# Designing a minibinder against a cold-shock protein

The target was a cold-shock protein from Phascolarctobacterium.

Target sequence: MFLIGKIRWFRDDKGFGFIARRWGPDIYVHYASVQAEGYRTLHKGQHVCFEIARGKKGLVAINVLPLDMLPLDDPQTADIAANMADFEFL

Starting binder: SNEEKKLVIFAVSYVLFGNELLKNGKSKEQIKKVGKKVYDKNGVDFDEVVPFLKELKPEILLKLIIIFVNKEEDELDELFEELKDAFEELFPQ

Computed backbone of the complex, before any changes:
């Protein structure tokens, strides 16, 4: 299940940072979890969609995609949209 | 129009709120009860929100989320705080 958050800060030189959530604690993000071809970085204030997984040192963000960089005609974007729209509570 | 914009803001907010609560183990019934209380208080018919969402193609819903998260962040944040406050009032810990 994908969530929406906002980058609180990201260290380009270290390749990690944190995502602020509207509900719940900040979540760790490593550049390797960014779903983009080639090297991608994140910036403070950037909105992202992501999932939460359990890593070795606690909860981490995976499948991270910046919202302003989503290729709307990409099949992965369609999968994210279907995941967000297919709620039992609707 | 402003009326349509309000419906979209509330619909987007309900999706985002529901996703966060489901991820935190809250029930569908809790989410709906909070949504109805807050939306009725704000003059939005909660019973119109769900059909509106169900009629949207998923890619259109995602586009609306992206637009409103970027352009209406303050209004979404204020509504989200009302939803949080209502949840804590209805289901105190």

Every structure and outcome here was computed, and binding was never measured.

## I65M/I66L/F80Q

Binder I65 and I66 touched target I4 and L67, respectively, while binder F80 lay against target R22 and W23. The modelled interface deteriorated, so the starting design remained the incumbent, the best design so far. The variant had no reliable placement, perhaps because glutamine covered the tryptophan poorly.

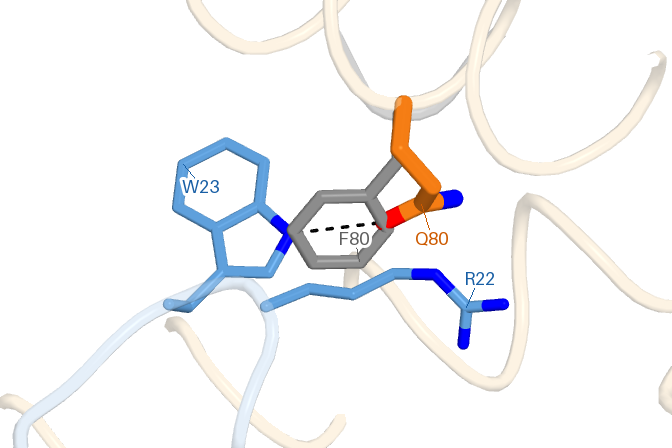
F80Q beside target R22 and W23, with the old side chain gray, the new one orange and target residues blue. Dashes in these pictures mark polar contacts in a single prediction; the discussion ignores those that don't recur across predictions.

## K23V/K32F

Binder K23 rested on target L3 and I52, and binder K32 grazed target F89. The modelled interaction got much weaker. No dependable pose emerged; valine may have lacked the reach of lysine at position 23.

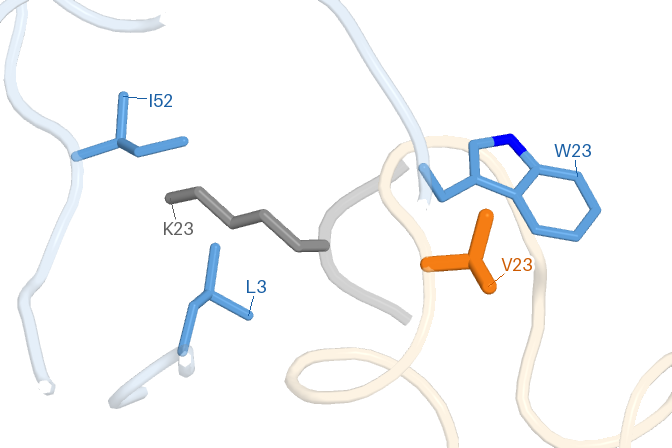
K23V overlaid on the incumbent's pose, near target L3, W23 and I52.

## F17I/L22F/L53V/P58V

Binder F17 met target W23, L22 met target M1 and F89, L53 met target L90, and P58 met target A81, A82 and A85. The modelled interface deteriorated sharply. Reshaping so many nonpolar contacts may explain why the binder found no clear position.

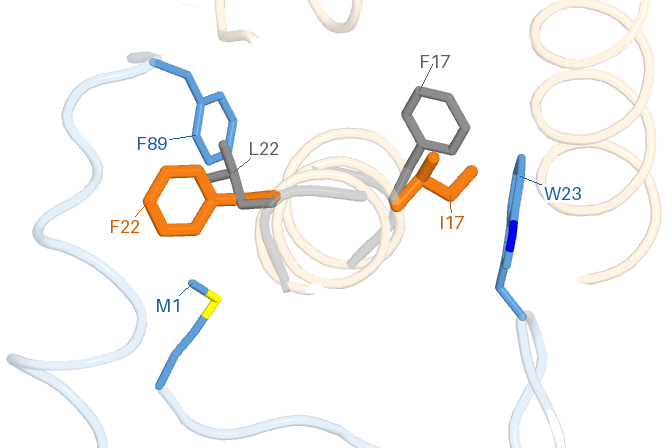
L22F and F17I overlaid on the incumbent's pose, with target M1, W23 and F89.

## F17Y/L62A

Binder F17 leaned on target W23, and binder L62 on target A81. With both replaced, the modelled interaction got weaker. A62 kept its partner, but Y17 had no stable one, and helix 1 lost contacts with target M1, L3 and I52. The added hydroxyl or the smaller alanine may have shifted the binder.

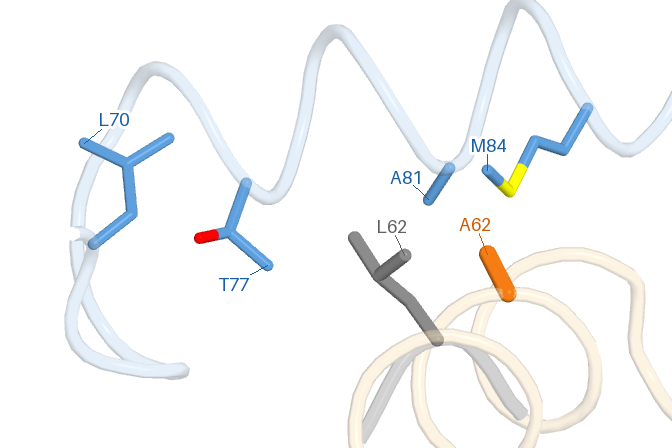
L62A among target L70, T77, A81 and M84.

## L21F/L22K

Binder L21 touched target W23, while binder L22 touched target M1 and F89. The modelled interface probably deteriorated. Both replacements kept those partners, and K22 added a salt bridge to target D86. However, binder Y14, V15 and F17 lost aromatic contacts, which may have outweighed the gains.

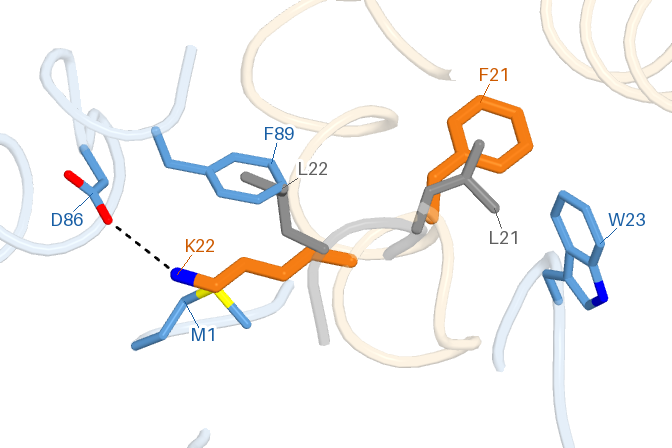
L22K and L21F with target M1, W23, D86 and F89.

## L22P/K28E/L76E

Binder L22 contacted target M1 and F89, K28 contacted target E88 and F89, and L76 had no lasting partner. A much weaker modelled interaction followed, without a reliable pose. Proline plausibly disrupted helix 1, and E28 may have repelled target E88.

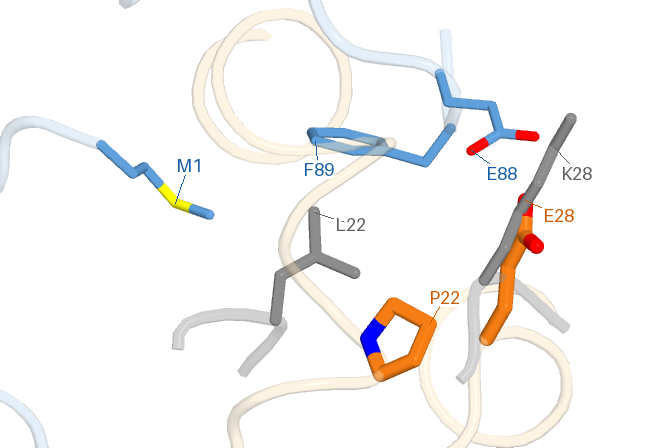
L22P and K28E overlaid on the incumbent's pose, near target M1, E88 and F89.

## V15M/F17W/N70L

Binder V15 and F17 touched target F87 and W23, respectively, and binder N70 hydrogen-bonded to target H47. The modelled interface deteriorated. M15 switched to target F89, W17 kept its partner, and binder L70 met target H47 and D68. Helix 1 lost contacts with target M1, I4 and I52, suggesting that the bulkier side chains displaced it.

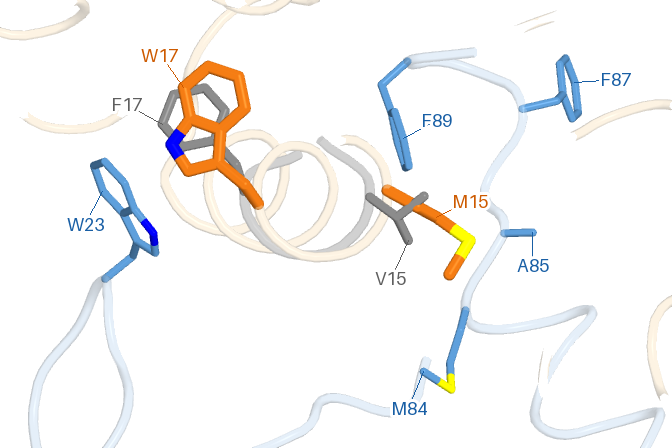
V15M and F17W with target W23, F87 and F89.

## N19Y/P58R/F87Y

Binder N19 touched target M1, P58 sat on target A81, A82 and A85, and binder F87 touched target W23. The modelled interaction got far weaker. Placement became uncertain, possibly because Y19 or R58 needed more room than the surface offered.

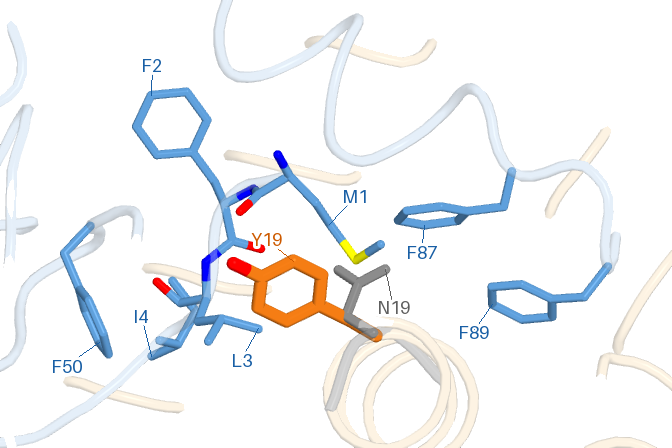
N19Y overlaid on the incumbent's pose, near target M1, F2, L3 and I4.

## V15I/K54E/K63A/E73M

Binder V15, K54 and K63 touched target F87, L90 and L72, respectively. Binder E73 formed a salt bridge with target K6 and a hydrogen bond with target H47. The modelled interface deteriorated greatly, leaving no dependable pose. Removing lysines near the target's acidic tail may have contributed.

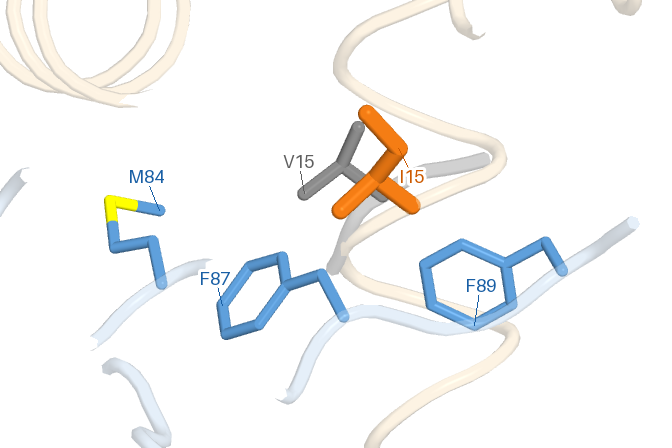
V15I beside target M84, F87 and F89.

## L21Y/F80W

Binder L21 and F80 both bordered target W23, with F80 also touching target R22. This pair made the modelled interaction much weaker. The binder could not be placed reliably, perhaps because the larger side chains crowded the target tryptophan.

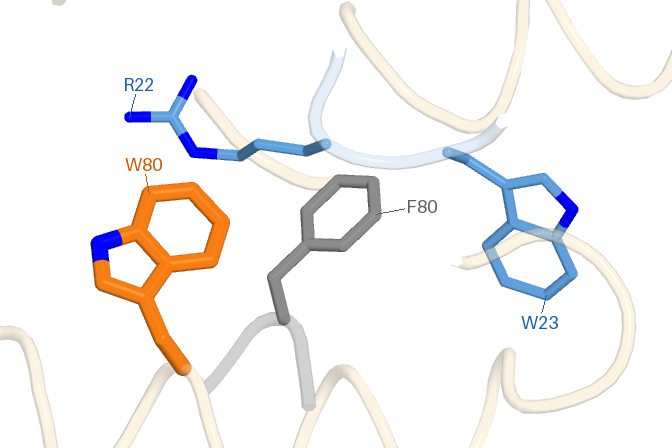
F80W overlaid on the incumbent's pose, beside target R22 and W23.

## L16V/K28R/N70L/E73L

Binder L16 touched target I4, and K28 touched target E88 and F89. Binder N70 and E73 hydrogen-bonded to target H47, with E73 also pairing with target K6. The modelled interface deteriorated. R28 gained a hydrogen bond to the target E88 backbone, and binder L70 met target H47, L67 and D68. But V16 only skimmed the target and L73 disengaged, which likely cost more.

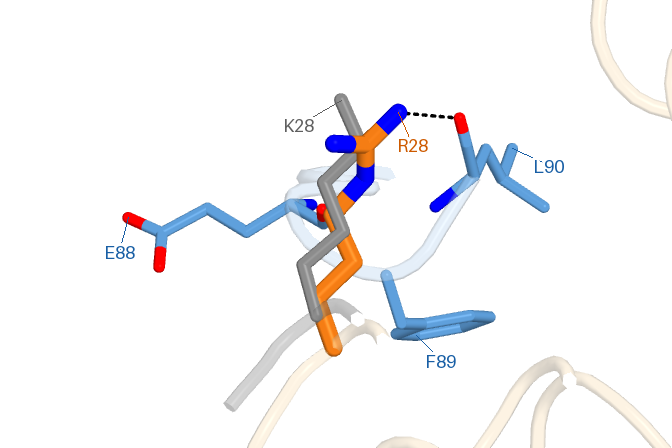
K28R with target E88, F89 and L90.

## L16V/L21A/K23V/F80Y

Binder L16 touched target I4, K23 touched target L3 and I52, and L21 and F80 flanked target W23. The modelled interaction got far weaker, and no clear pose remained. L16V and K23V had each appeared in a losing variant, hinting that valine was too short, although neither was tested alone.

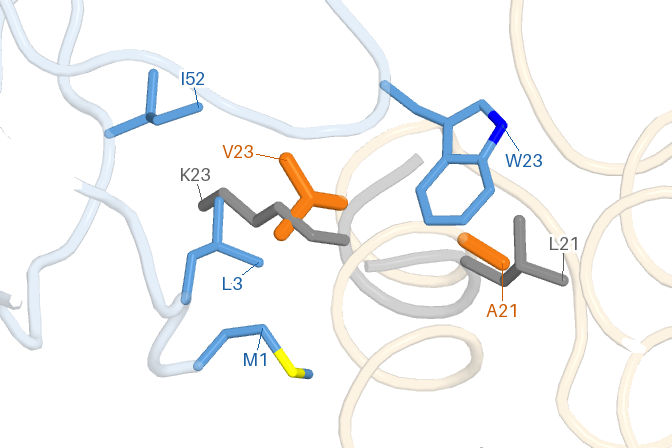
K23V and L21A with target M1, L3, W23 and I52.

## K32R/E59I

Binder K32 and E59 only brushed target F89 and A81, respectively. The modelled interface improved, and this variant became the incumbent. R32 lay against target F89 and L90 and hydrogen-bonded to their backbone, whereas I59 stayed peripheral. Arginine's long, donor-rich side chain seemed the likelier cause, though the substitutions were not separated.

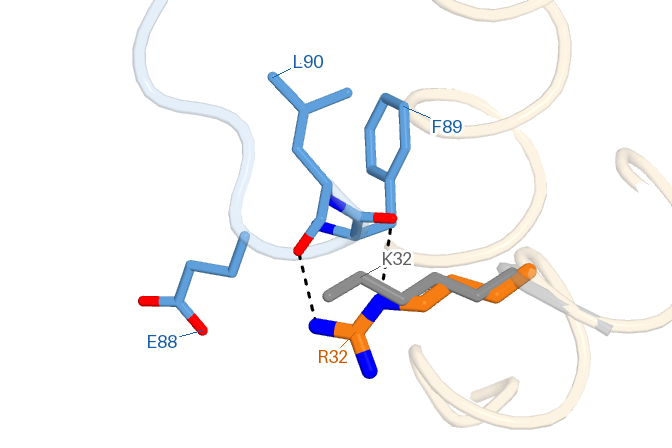
K32R beside target E88, F89 and L90.

## N19Q/L62F/N70L

Binder N19 touched target M1 and hydrogen-bonded to the target M84 backbone, L62 touched target A81, and N70 bonded to target H47. The modelled interface was essentially unchanged, so the incumbent stayed. F62 spread over target L70, T77, I80, A81 and M84, and binder L70 rested on target H47, but Q19 lost its hydrogen bond. Gains and losses may have cancelled.

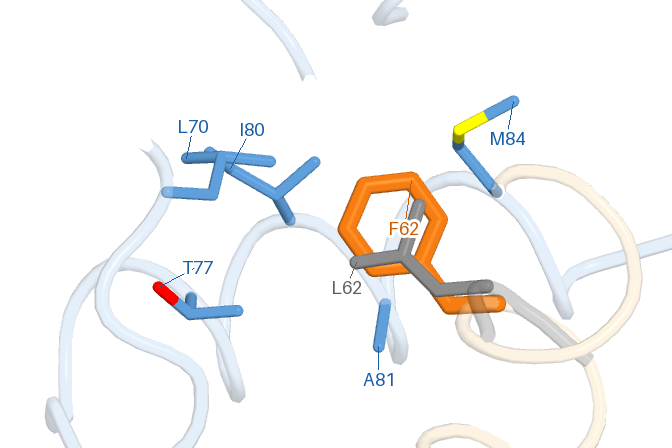
L62F among target L70, T77, I80, A81 and M84.

## L61M/E73A

Binder L61 sat against target A85 and F87, while binder E73 engaged target K6 and H47. The result was a weaker modelled interaction. Neither replacement held a stable contact, so lost packing, lost polar bonds or both could have been responsible.

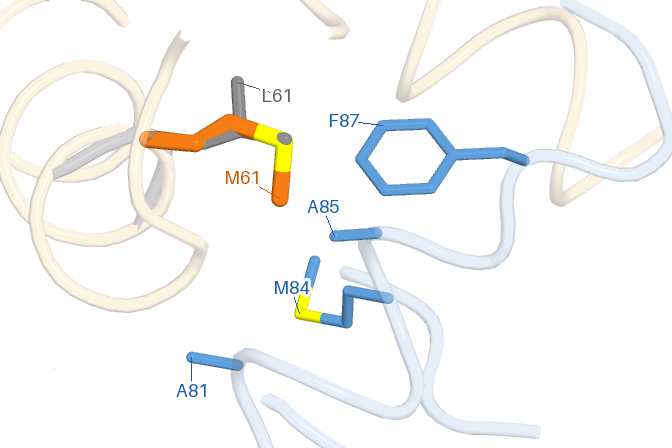
L61M near target A81, M84, A85 and F87.

## E20K/P58L/I59F/F87Q

Binder E20 formed a salt bridge with target R21 and, like binder F87, touched target W23. Binder P58 sat on the target's alanine-rich helix, which I59 grazed. The modelled interface deteriorated severely, with no trustworthy pose. Repulsion between K20 and target R21 was one plausible cause, and crowding at the helix another.

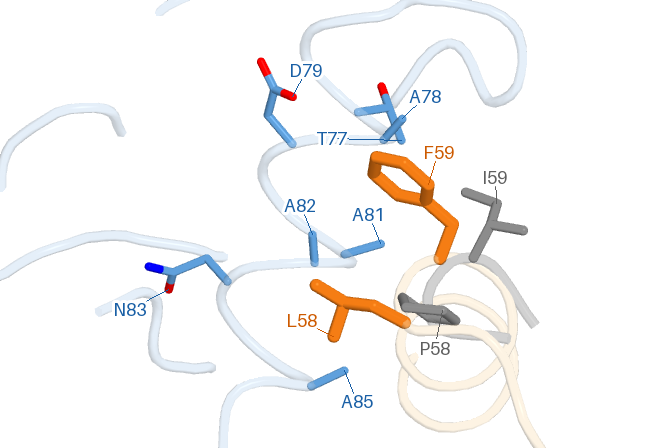
P58L and I59F overlaid on the incumbent's pose, along target T77, A81, A82 and A85.

## F17Y/K28R/L61I/E73K

Binder F17 contacted target W23, K28 target E88 and F89, L61 target A85 and F87, and E73 target K6 and H47. The modelled interaction got much weaker. With placement uncertain, no contacts could explain it, though K73 may have repelled target K6.

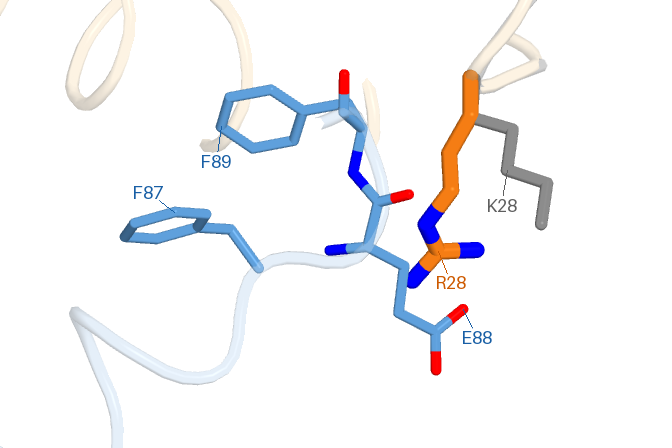
K28R overlaid on the incumbent's pose, beside target F87, E88 and F89.

## L21A/K23Q/F87Y

Binder L21 and F87 touched target W23, and binder K23 touched target L3 and I52. The modelled interaction got stronger, and all three substitutions were carried forward. A21 and Y87 kept their partner, while Q23 added target M1. Binder K26 reached target W23 and R32 bonded to the target E88 backbone, although N70 lost its hydrogen bond. Alanine may have allowed a closer approach while glutamine preserved reach. L21A and F87Y had both appeared in losing variants, so the accompanying substitutions mattered.

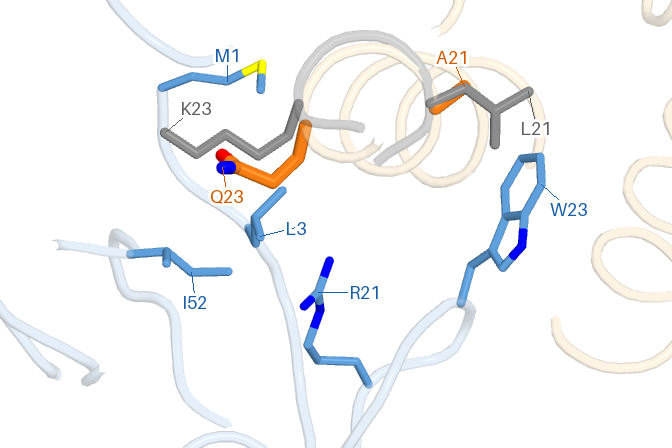
K23Q and L21A with target M1, L3, R21, W23 and I52.

## L22Q/L64Y/N70L/K84V

Binder L22 touched target M1 and F89, L64 had no consistent partner, N70 grazed target H47, and K84 touched target W23. The modelled interface improved, making this the incumbent. Q22 kept only target M1, Y64 made no stable contact, V84 stayed on target W23, and binder L70 met target H47 and D68. With the asparagine's hydrogen bond already gone, leucine may have added packing at little cost. Other contacts were lost, however, so the gain was only partly explained.

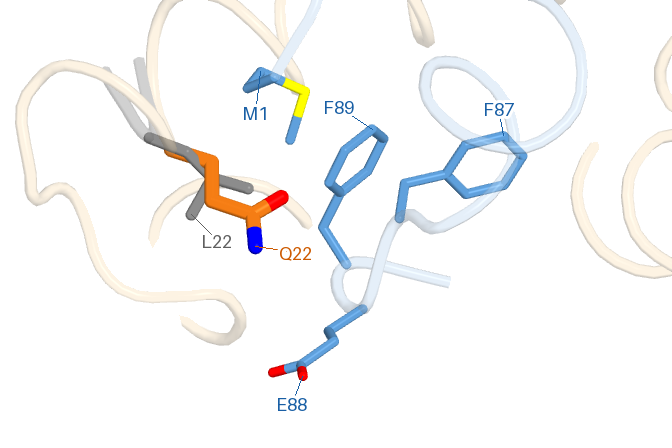
L22Q near target M1, F87, E88 and F89.

## L21A/L22Q/K23Q/K32R/E59I/L64Y/N70L/K84V/F87Y

These accumulated substitutions gave the best design, with a confidently modelled interface that was greatly improved over the start.

Final binder: SNEEKKLVIFAVSYVLFGNEAQQNGKSKEQIRKVGKKVYDKNGVDFDEVVPFLKELKPIILLKYIIIFVLKEEDELDELFEELVDAYEELFPQ

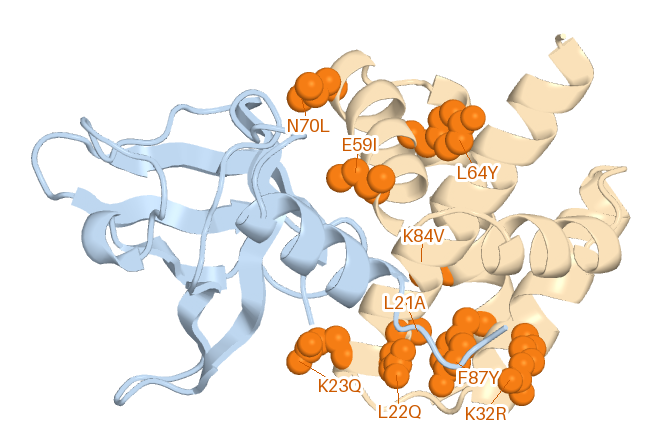
The final complex, with the target pale blue, the binder pale orange and side chains differing from the start as orange spheres.

## What this target wanted from a binder

The predictions favored a largely nonpolar cradle for target W23, with aromatics at binder positions 17, 80 and 87 and smaller A21 and V84. Beside it, acidic binder E20 and D77 paired with target R21 and R22.

At the target's tail, F87 to L90, they favored hydrophobic packing from binder Y14, V15, V50, L53 and L61, together with long basic side chains at 28, 32 and 54. Binder R32 also hydrogen-bonded to the tail's backbone.

Near the target's N terminus, polar binder N19, Q22 and Q23 suited target M1 and L3, while aliphatic binder L16, I65 and V69 covered target I4. Compact binder P58 fitted the target's alanine-rich helix, and binder L70 rested on target H47.

The predictions disfavored charge reversals at binder 20, 28, 54 and 73, proline at 22, valine at 16 or 23, and larger aromatics at 17, 21 or 80. Every variant replacing binder V15, F17, P58, L61, E73 or F80 lost ground, although E73 had no stable contact in the final model. Because substitutions always came in groups, these preferences remained inferences.